# Mutating a nanobody against a Rathayibacter cupin domain

The starting design was a 114-residue nanobody set against a ChrR-like cupin domain-containing protein from Rathayibacter, with all three CDRs and part of its framework at the interface. Every structure and outcome below was predicted computationally, and none was tested by experiment.

Target sequence, possibly one domain of the protein: MLNQSEHSVPVLFRTLANGGFGESALTFEPLTSDGRSGVEIHRLYTAAETGGSAAAVVRYLPGATAKTHRHTGHELIYVVSGELETEAGRHPAGSLLSLSPDSVHTPRSPLGCLALVVWEKAVQPL

Starting nanobody: DVQLQESGGGLVQAGGSLRLSCAASGSISKNFVMGWWRQAPGKEREFVARISSGGTTFLADSVKGRFTISIDSAENTLALQMNRLKPEDTAVYYCFAFGLVLYWGQGTQVTVSS

In silico complex, binder last:
């Protein structure tokens, strides 16, 4: 039997019945690199912790840009809010993208978006 | 929920200035980014400027050197100072606030005449 005060499920944010969001435990930091402007990240787990895989909540601020890059593993992108643009079109909230290994893409979000991103293999510097 | 109300729009001659304000009410946290976008007739919405709660700003190339964005985080009030206005700046200007979800107001019209 679980004691409610001694056990908690880490909750980062909740969707409310009306479709909005409750309080959030997310804290964003800039994801700085050449070719990025206005991309922010809240890391969930990292390649250092797992030996390869990573996941994060990524916030593309309105007007944000990101570099074209190649993934060595599978990547999942779930659009939580707003709209993500790719070469395949515009992907509003509720969209799930599944990117194959070695795919190349240049994500943009002129209107802004919040996305859950899961990498099978996190990108490493050469 | 966050509610946003823009003010300060109007008609101005080219070369003139306007100051837009955006009052925010509701739950605004330190993780919110605020800013402005605009939409001219027949065009898609265009990013103008954003500012983080820590004061870091970013402006679109088309307005750099002419527009300044600021925020009073204690009052949840956002401002856009627009100088050296051009007819191309004519648009409805929308304030936005972005936490987990983007919120935006009803917009305020800016018209720049020659």
């Amino acid at each position: 039997m679980l004691n409610q005060s001694e056990h908690s499920v880490p909750v980062l944010f909740r969707t409310l019945a009306n479709g909005g969001f409750g309080e959030s435990a997310l804290t964003f930091e800039p994801l700085t690199s050449d070719g990025r402007s206005g991309v922010e990240i809240h890391r969930l787990y990292t390649a250092a912790e797992t030996g390869g895989s990573a996941a994060a909540v990524v916030r593309y601020l309105p007007g944000a840009t990101a570099k074209t890059h190649r993934h060595t593993g599978h990547e999942l992108i779930y659009v939580v809010s707003g709209e993500l643009e790719t070469e395949a079109g515009r992907h509003p909230a509720g969209s799930l993208l599944s990117l194959s290994p070695d795919s190349v893409h240049t994500p943009r979000s002129p209107l802004g978006c919040l996305a859950l991103v899961v990498w099978e293999k996190a990108v490493q510097p050469l | 929920d966050v509610q946003l109300q823009e003010s300060g729009g109007g008609l101005v001659q080219a070369g003139g200035s306007l100051r837009l304000s955006c009052a925010a009410s509701g739950s605004i946290s330190k993780n919110f980014v605020m800013g402005w976008w605009r939409q001219a007739p027949g065009k898609e919405r265009e990013f103008v400027a954003r500012i983080s709660s820590g004061g870091t700003t970013f402006l679109a190339d088309s307005v750099k050197g002419r527009f300044t964005i600021s925020i009073d985080s204690a009052e949840n009030t956002l401002a856009l100072q627009m100088n050296r206005l051009k007819p191309e700046d004519t648009a409805v200007y929308y304030c936005f606030a972005f936490g987990l979800v983007l919120y935006w107001g009803q917009g305020t019209q800016v018209t720049v005449s020659s």

Residues are numbered sequentially along each chain, without an antibody numbering scheme, and belong to the nanobody unless assigned to the target.

CDR3 made the broadest contact. F98 lay against target R59, L61, P62, G112 and C113, and L100 against target F13, F21, S24 and L114. The backbones of N31, F98 and G99 hydrogen-bonded to target R59, while framework E44 formed a salt bridge with target R90. Each mutant was made from, and compared with, the baseline, meaning the best design so far.

## F96H/L100V

In CDR3, F96 rested on target P62, and L100 on the hydrophobic patch around target F13. The predicted effect was negative. H96 still met the proline, but V100 lost target S24 and L114, and the E44 salt bridge disappeared. Valine may be too short here, although the histidine could share the blame.

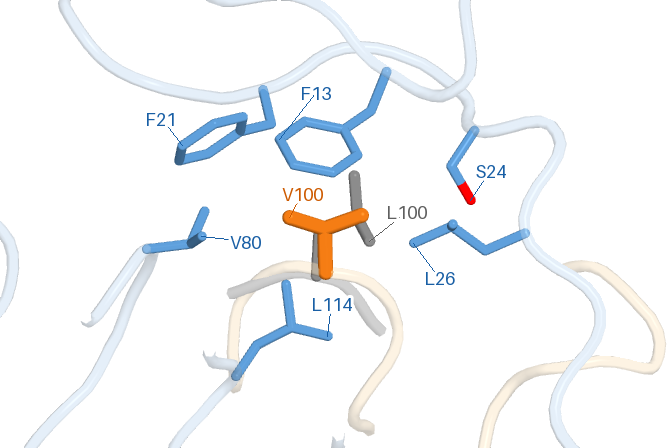
L100V near target F13, F21 and L114, with the old side chain gray, the new one orange and target residues blue. Throughout, dashed lines are the polar contacts of just the one model drawn; only those that persist from model to model count as bonds in the text.

## F98L

F98 spanned the target surface from R59 to C113. Replacing it with leucine was predicted to be very harmful, and no reliable binding pose emerged. Since leucine is also hydrophobic, the site probably needs the breadth of a flat ring.

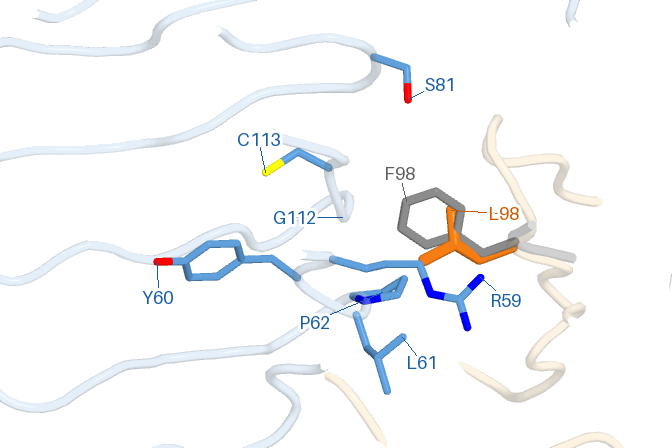
F98L beside target R59, L61, P62 and C113.

## F32T

F32, in CDR1, had no consistent contact with the target. Threonine brought a predicted gain and entered the baseline. T32 and V2 now packed on target F21, while L100 and V101 exchanged that residue for target L16. Removing the bulky ring may have let target F21 settle against CDR1.

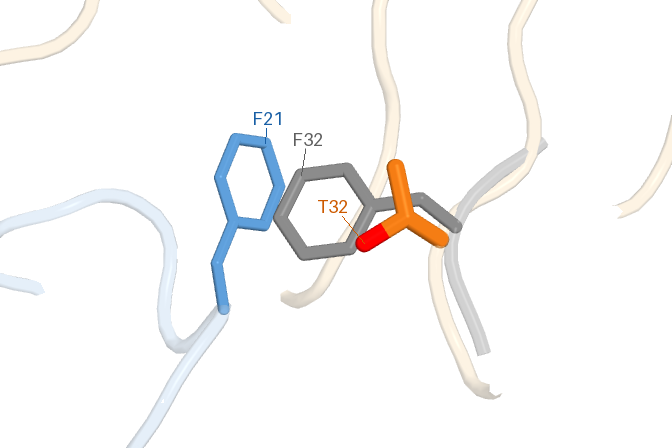
F32T next to target F21.

## S29G/F98K/L100M/L102F

S29 grazed target F21, and L102 grazed target P62 and L111. F98 held its usual site, and L100 touched target F13, L16, G20 and L114. The mutant suffered a large predicted loss, with no dependable pose. Lysine in place of the F98 ring is a likely cause, though it was not tested alone.

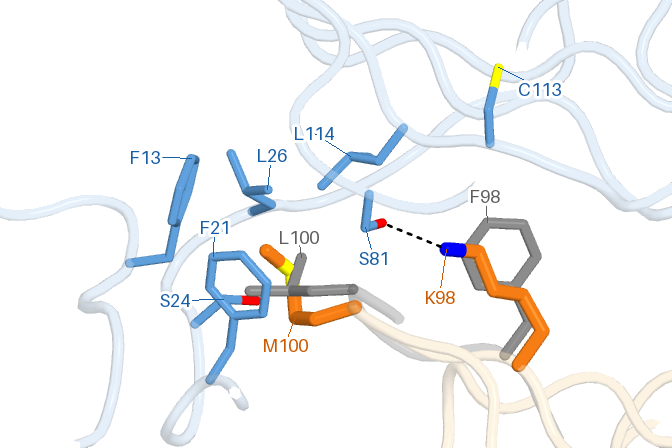
L100M and F98K with target F13, F21, C113 and L114.

## V101R/Y103I

In CDR3, V101 touched target L16 and G19, and Y103 hydrogen-bonded to the backbone of that glycine. The pair was predicted to be helpful and was carried forward. R101 additionally reached target G20 and S81, I103 packed on target F21, and L100 gained a backbone hydrogen bond with target G20. A closer fit to this loop may explain the gain, but neither mutation can be credited separately.

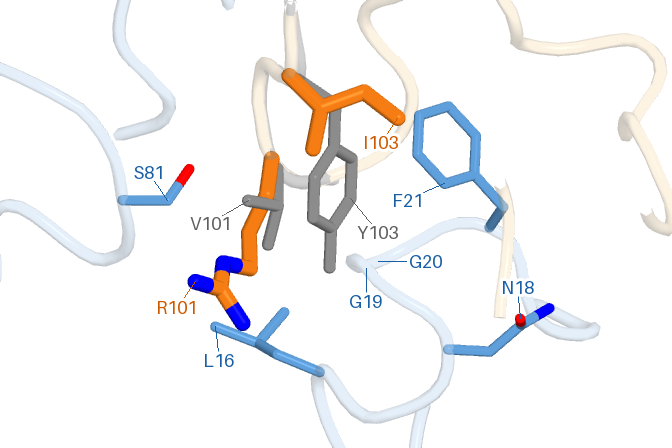
V101R and Y103I near target L16, G19, F21 and S81.

## T32S/R50E

T32 packed on target F21, while R50 in CDR2 lay on target L61 and hydrogen-bonded to the backbone of target P62. The change was predicted to be harmless but no better, so the baseline stood. S32 only brushed the target, and E50 formed a salt bridge with target R36, which F47 and F58 also contacted. These new contacts may have offset those lost around target P62.

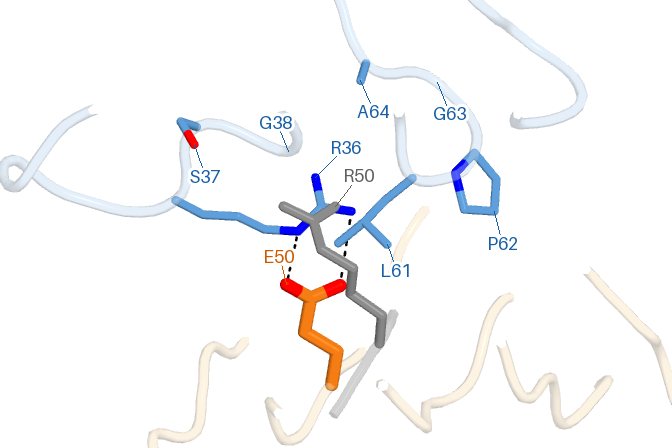
R50E among target R36, L61 and P62.

## R50S/F98Y

R50 and F98 both packed on target L61 and contacted target P62. The predicted effect was strongly negative. S50 scarcely reached the target, and Y98 lost target P62 while hydrogen-bonding to the backbone of target C113 and L114. Accommodating the hydroxyl may have displaced the ring, although the shortened residue 50 could also have contributed.

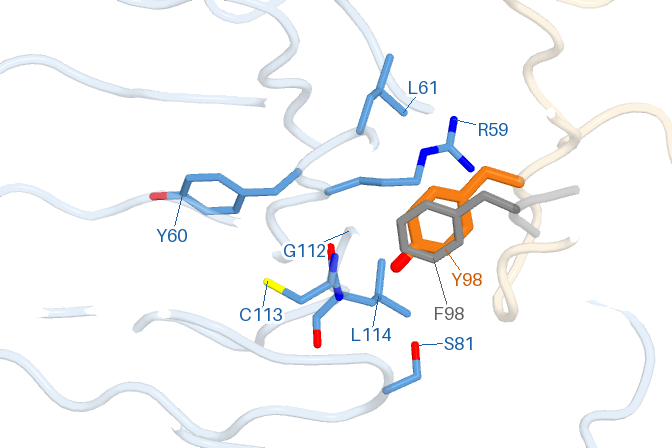
F98Y beside target R59, L61, C113 and L114.

## F98L/G99S

F98 covered its broad patch, and G99 bonded through its backbone to target R59. A large loss was predicted. S99 kept that bond, but L98 touched only target R59 and L61, and V2, T32 and A97 left target F21. As with F98L alone, leucine appeared unable to fill the site.

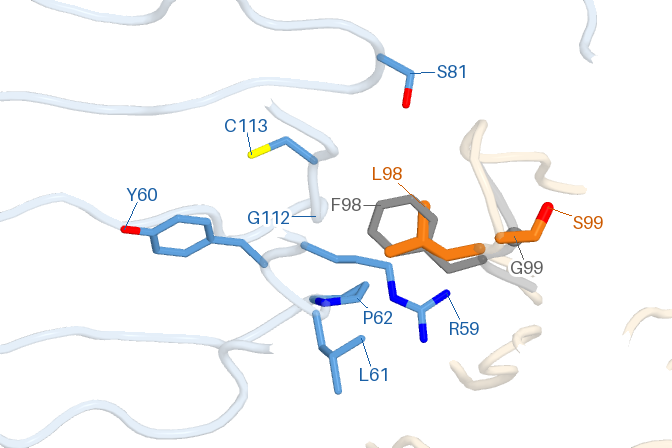
F98L and G99S with target R59, L61, P62 and C113.

## N31W/R50N

N31, in CDR1, hydrogen-bonded to target L26 and R59 and packed on target F28, while R50 met target L61 and P62. This combination was predicted to be very harmful and yielded no credible pose. Tryptophan may have crowded the target loop, but its effect cannot be separated from that of R50N.

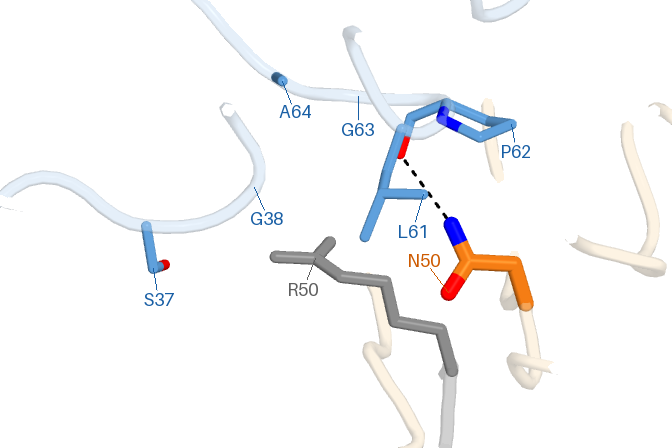
R50N near target S37, L61 and P62.

## K30S/T57P/G99F/L102V

K30 in CDR1 and T57 in CDR2 lacked stable target contacts. G99 offered only its backbone bond to target R59, and L102 touched target P62. The predicted effect was positive, and all four mutations joined the baseline. F99 kept the bond and packed on target F21, S24 and F28, V102 met target G112, and S30 and P57 made no lasting contact. Filling an aromatic patch that glycine left vacant is a plausible explanation, though G99F was not isolated.

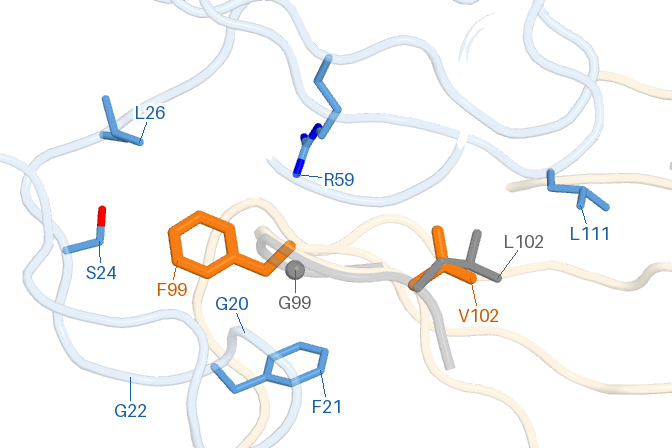
G99F and L102V with target F21, S24, R59 and L111.

## N31S

N31 now packed on target F28 and hydrogen-bonded to its backbone, besides bonding to target R59. Serine was predicted to be neutral and was not adopted. Only the backbone bond to target R59 survived, suggesting that the asparagine side chain contributed little.

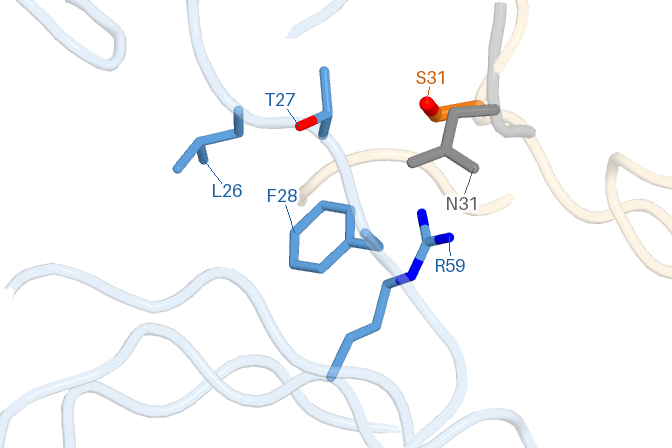
N31S beside target F28 and R59.

## I28L/F96K

I28 in CDR1 packed on target F21, and F96 on target P62. The result was a severe predicted loss, without a trustworthy pose. A charged lysine probably suits the proline surface poorly, though the altered branching at position 28 may also have mattered.

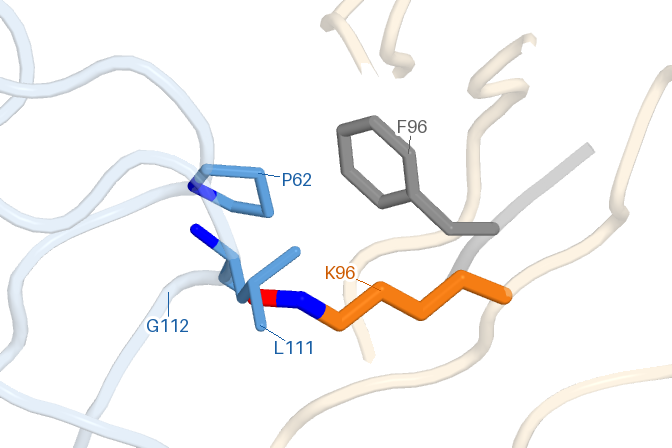
F96K near target P62, L111 and G112.

## S52D/R101V

S52 in CDR2 made no steady contact, whereas R101 packed on target L16, G19 and S81 and hydrogen-bonded to the leucine's backbone. The mutant was predicted to be helpful and became the baseline. The restored V101 kept that packing and formed a backbone hydrogen bond with target G19. S53 gained hydrogen bonds to target E40, and D1 to target N18. These bonds may have outweighed the placement of D52 near the like-charged target E40, but which mutation helped remained unresolved.

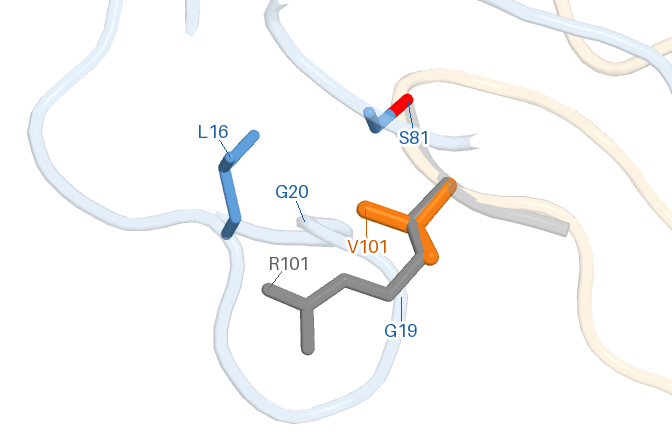
R101V against target L16, G19 and S81.

## N31Y/F96W

N31 contacted target T27, F28 and R59, and F96 lay on target P62. The larger aromatic residues were predicted to be harmless, without advantage, and were not retained. Y31 kept the packing and the bond to target R59, and W96 still covered the proline. Both sites apparently had room to spare.

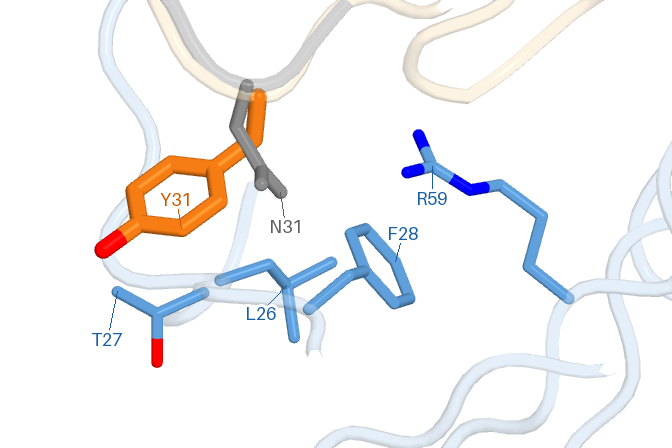
N31Y beside target T27, F28 and R59.

## N31I/D52W/F96V/L100R

N31 lay along target T27 and F28, D52 near target E40, and F96 on target P62. L100 nestled among target F13, L16, G20, F28 and L114. The predicted effect was sharply negative, and no convincing pose was found. Burying arginine in that hydrophobic pocket would probably be costly, but any of the mutations could have contributed.

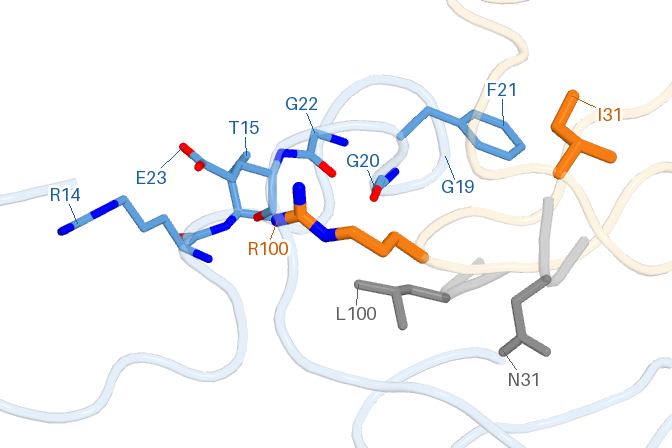
L100R and N31I laid onto the baseline pose, with target G19, G20 and F21.

## I28N/S29V

In CDR1, I28 packed on target F21, which S29 touched only lightly. A loss was predicted, leaving the baseline unchanged. Neither new residue held a steady contact, so the likeliest cost was removing a hydrophobic partner of target F21.

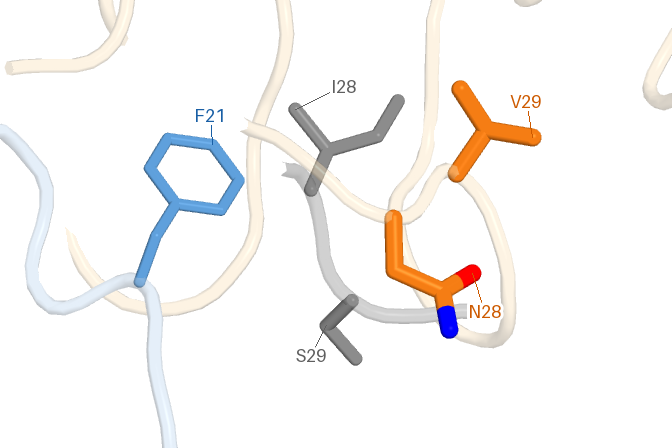
I28N and S29V near target F21.

## The final design

The best design overall was the S52D/R101V mutant, predicted to be far better than the start, with a confidently modelled interface. It carried K30S/F32T/S52D/T57P/G99F/L102V/Y103I, position 101 having returned to valine.

Final nanobody: DVQLQESGGGLVQAGGSLRLSCAASGSISSNTVMGWWRQAPGKEREFVARIDSGGTPFLADSVKGRFTISIDSAENTLALQMNRLKPEDTAVYYCFAFFLVVIWGQGTQVTVSS

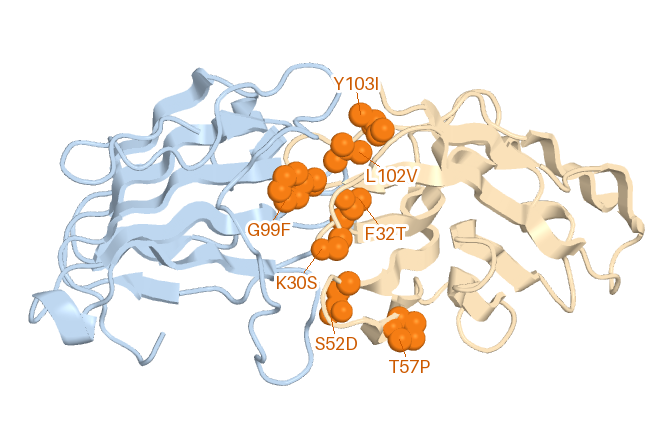
The final complex, with the target pale blue, the nanobody pale orange and side chains that differ from the start as orange spheres.

## What the target wants from a binder

The predictions favored a hydrophobic CDR3 supported by backbone hydrogen bonds to target R59, S81 and G19. The clearest preference was for phenylalanine at 98, against target L61, P62 and C113, since every mutant that replaced it fared much worse. They also favored leucine at 100, in the pocket of target F13, L16 and L114, and phenylalanine or tryptophan at 96, over target P62.

Around target F21, the favored arrangement combined a small threonine at 32 with I28, F99 and I103, although only the threonine's benefit was isolated. Positions 31 and 50 were more permissive, accepting serine or tyrosine and glutamate respectively, but mutants with other replacements there did badly.

The predictions argued against shrinking the side chains at 96, 98 or 100, placing charges there, or making position 28 polar. Apart from F98L, these warnings rested on combined mutations and remain inferences.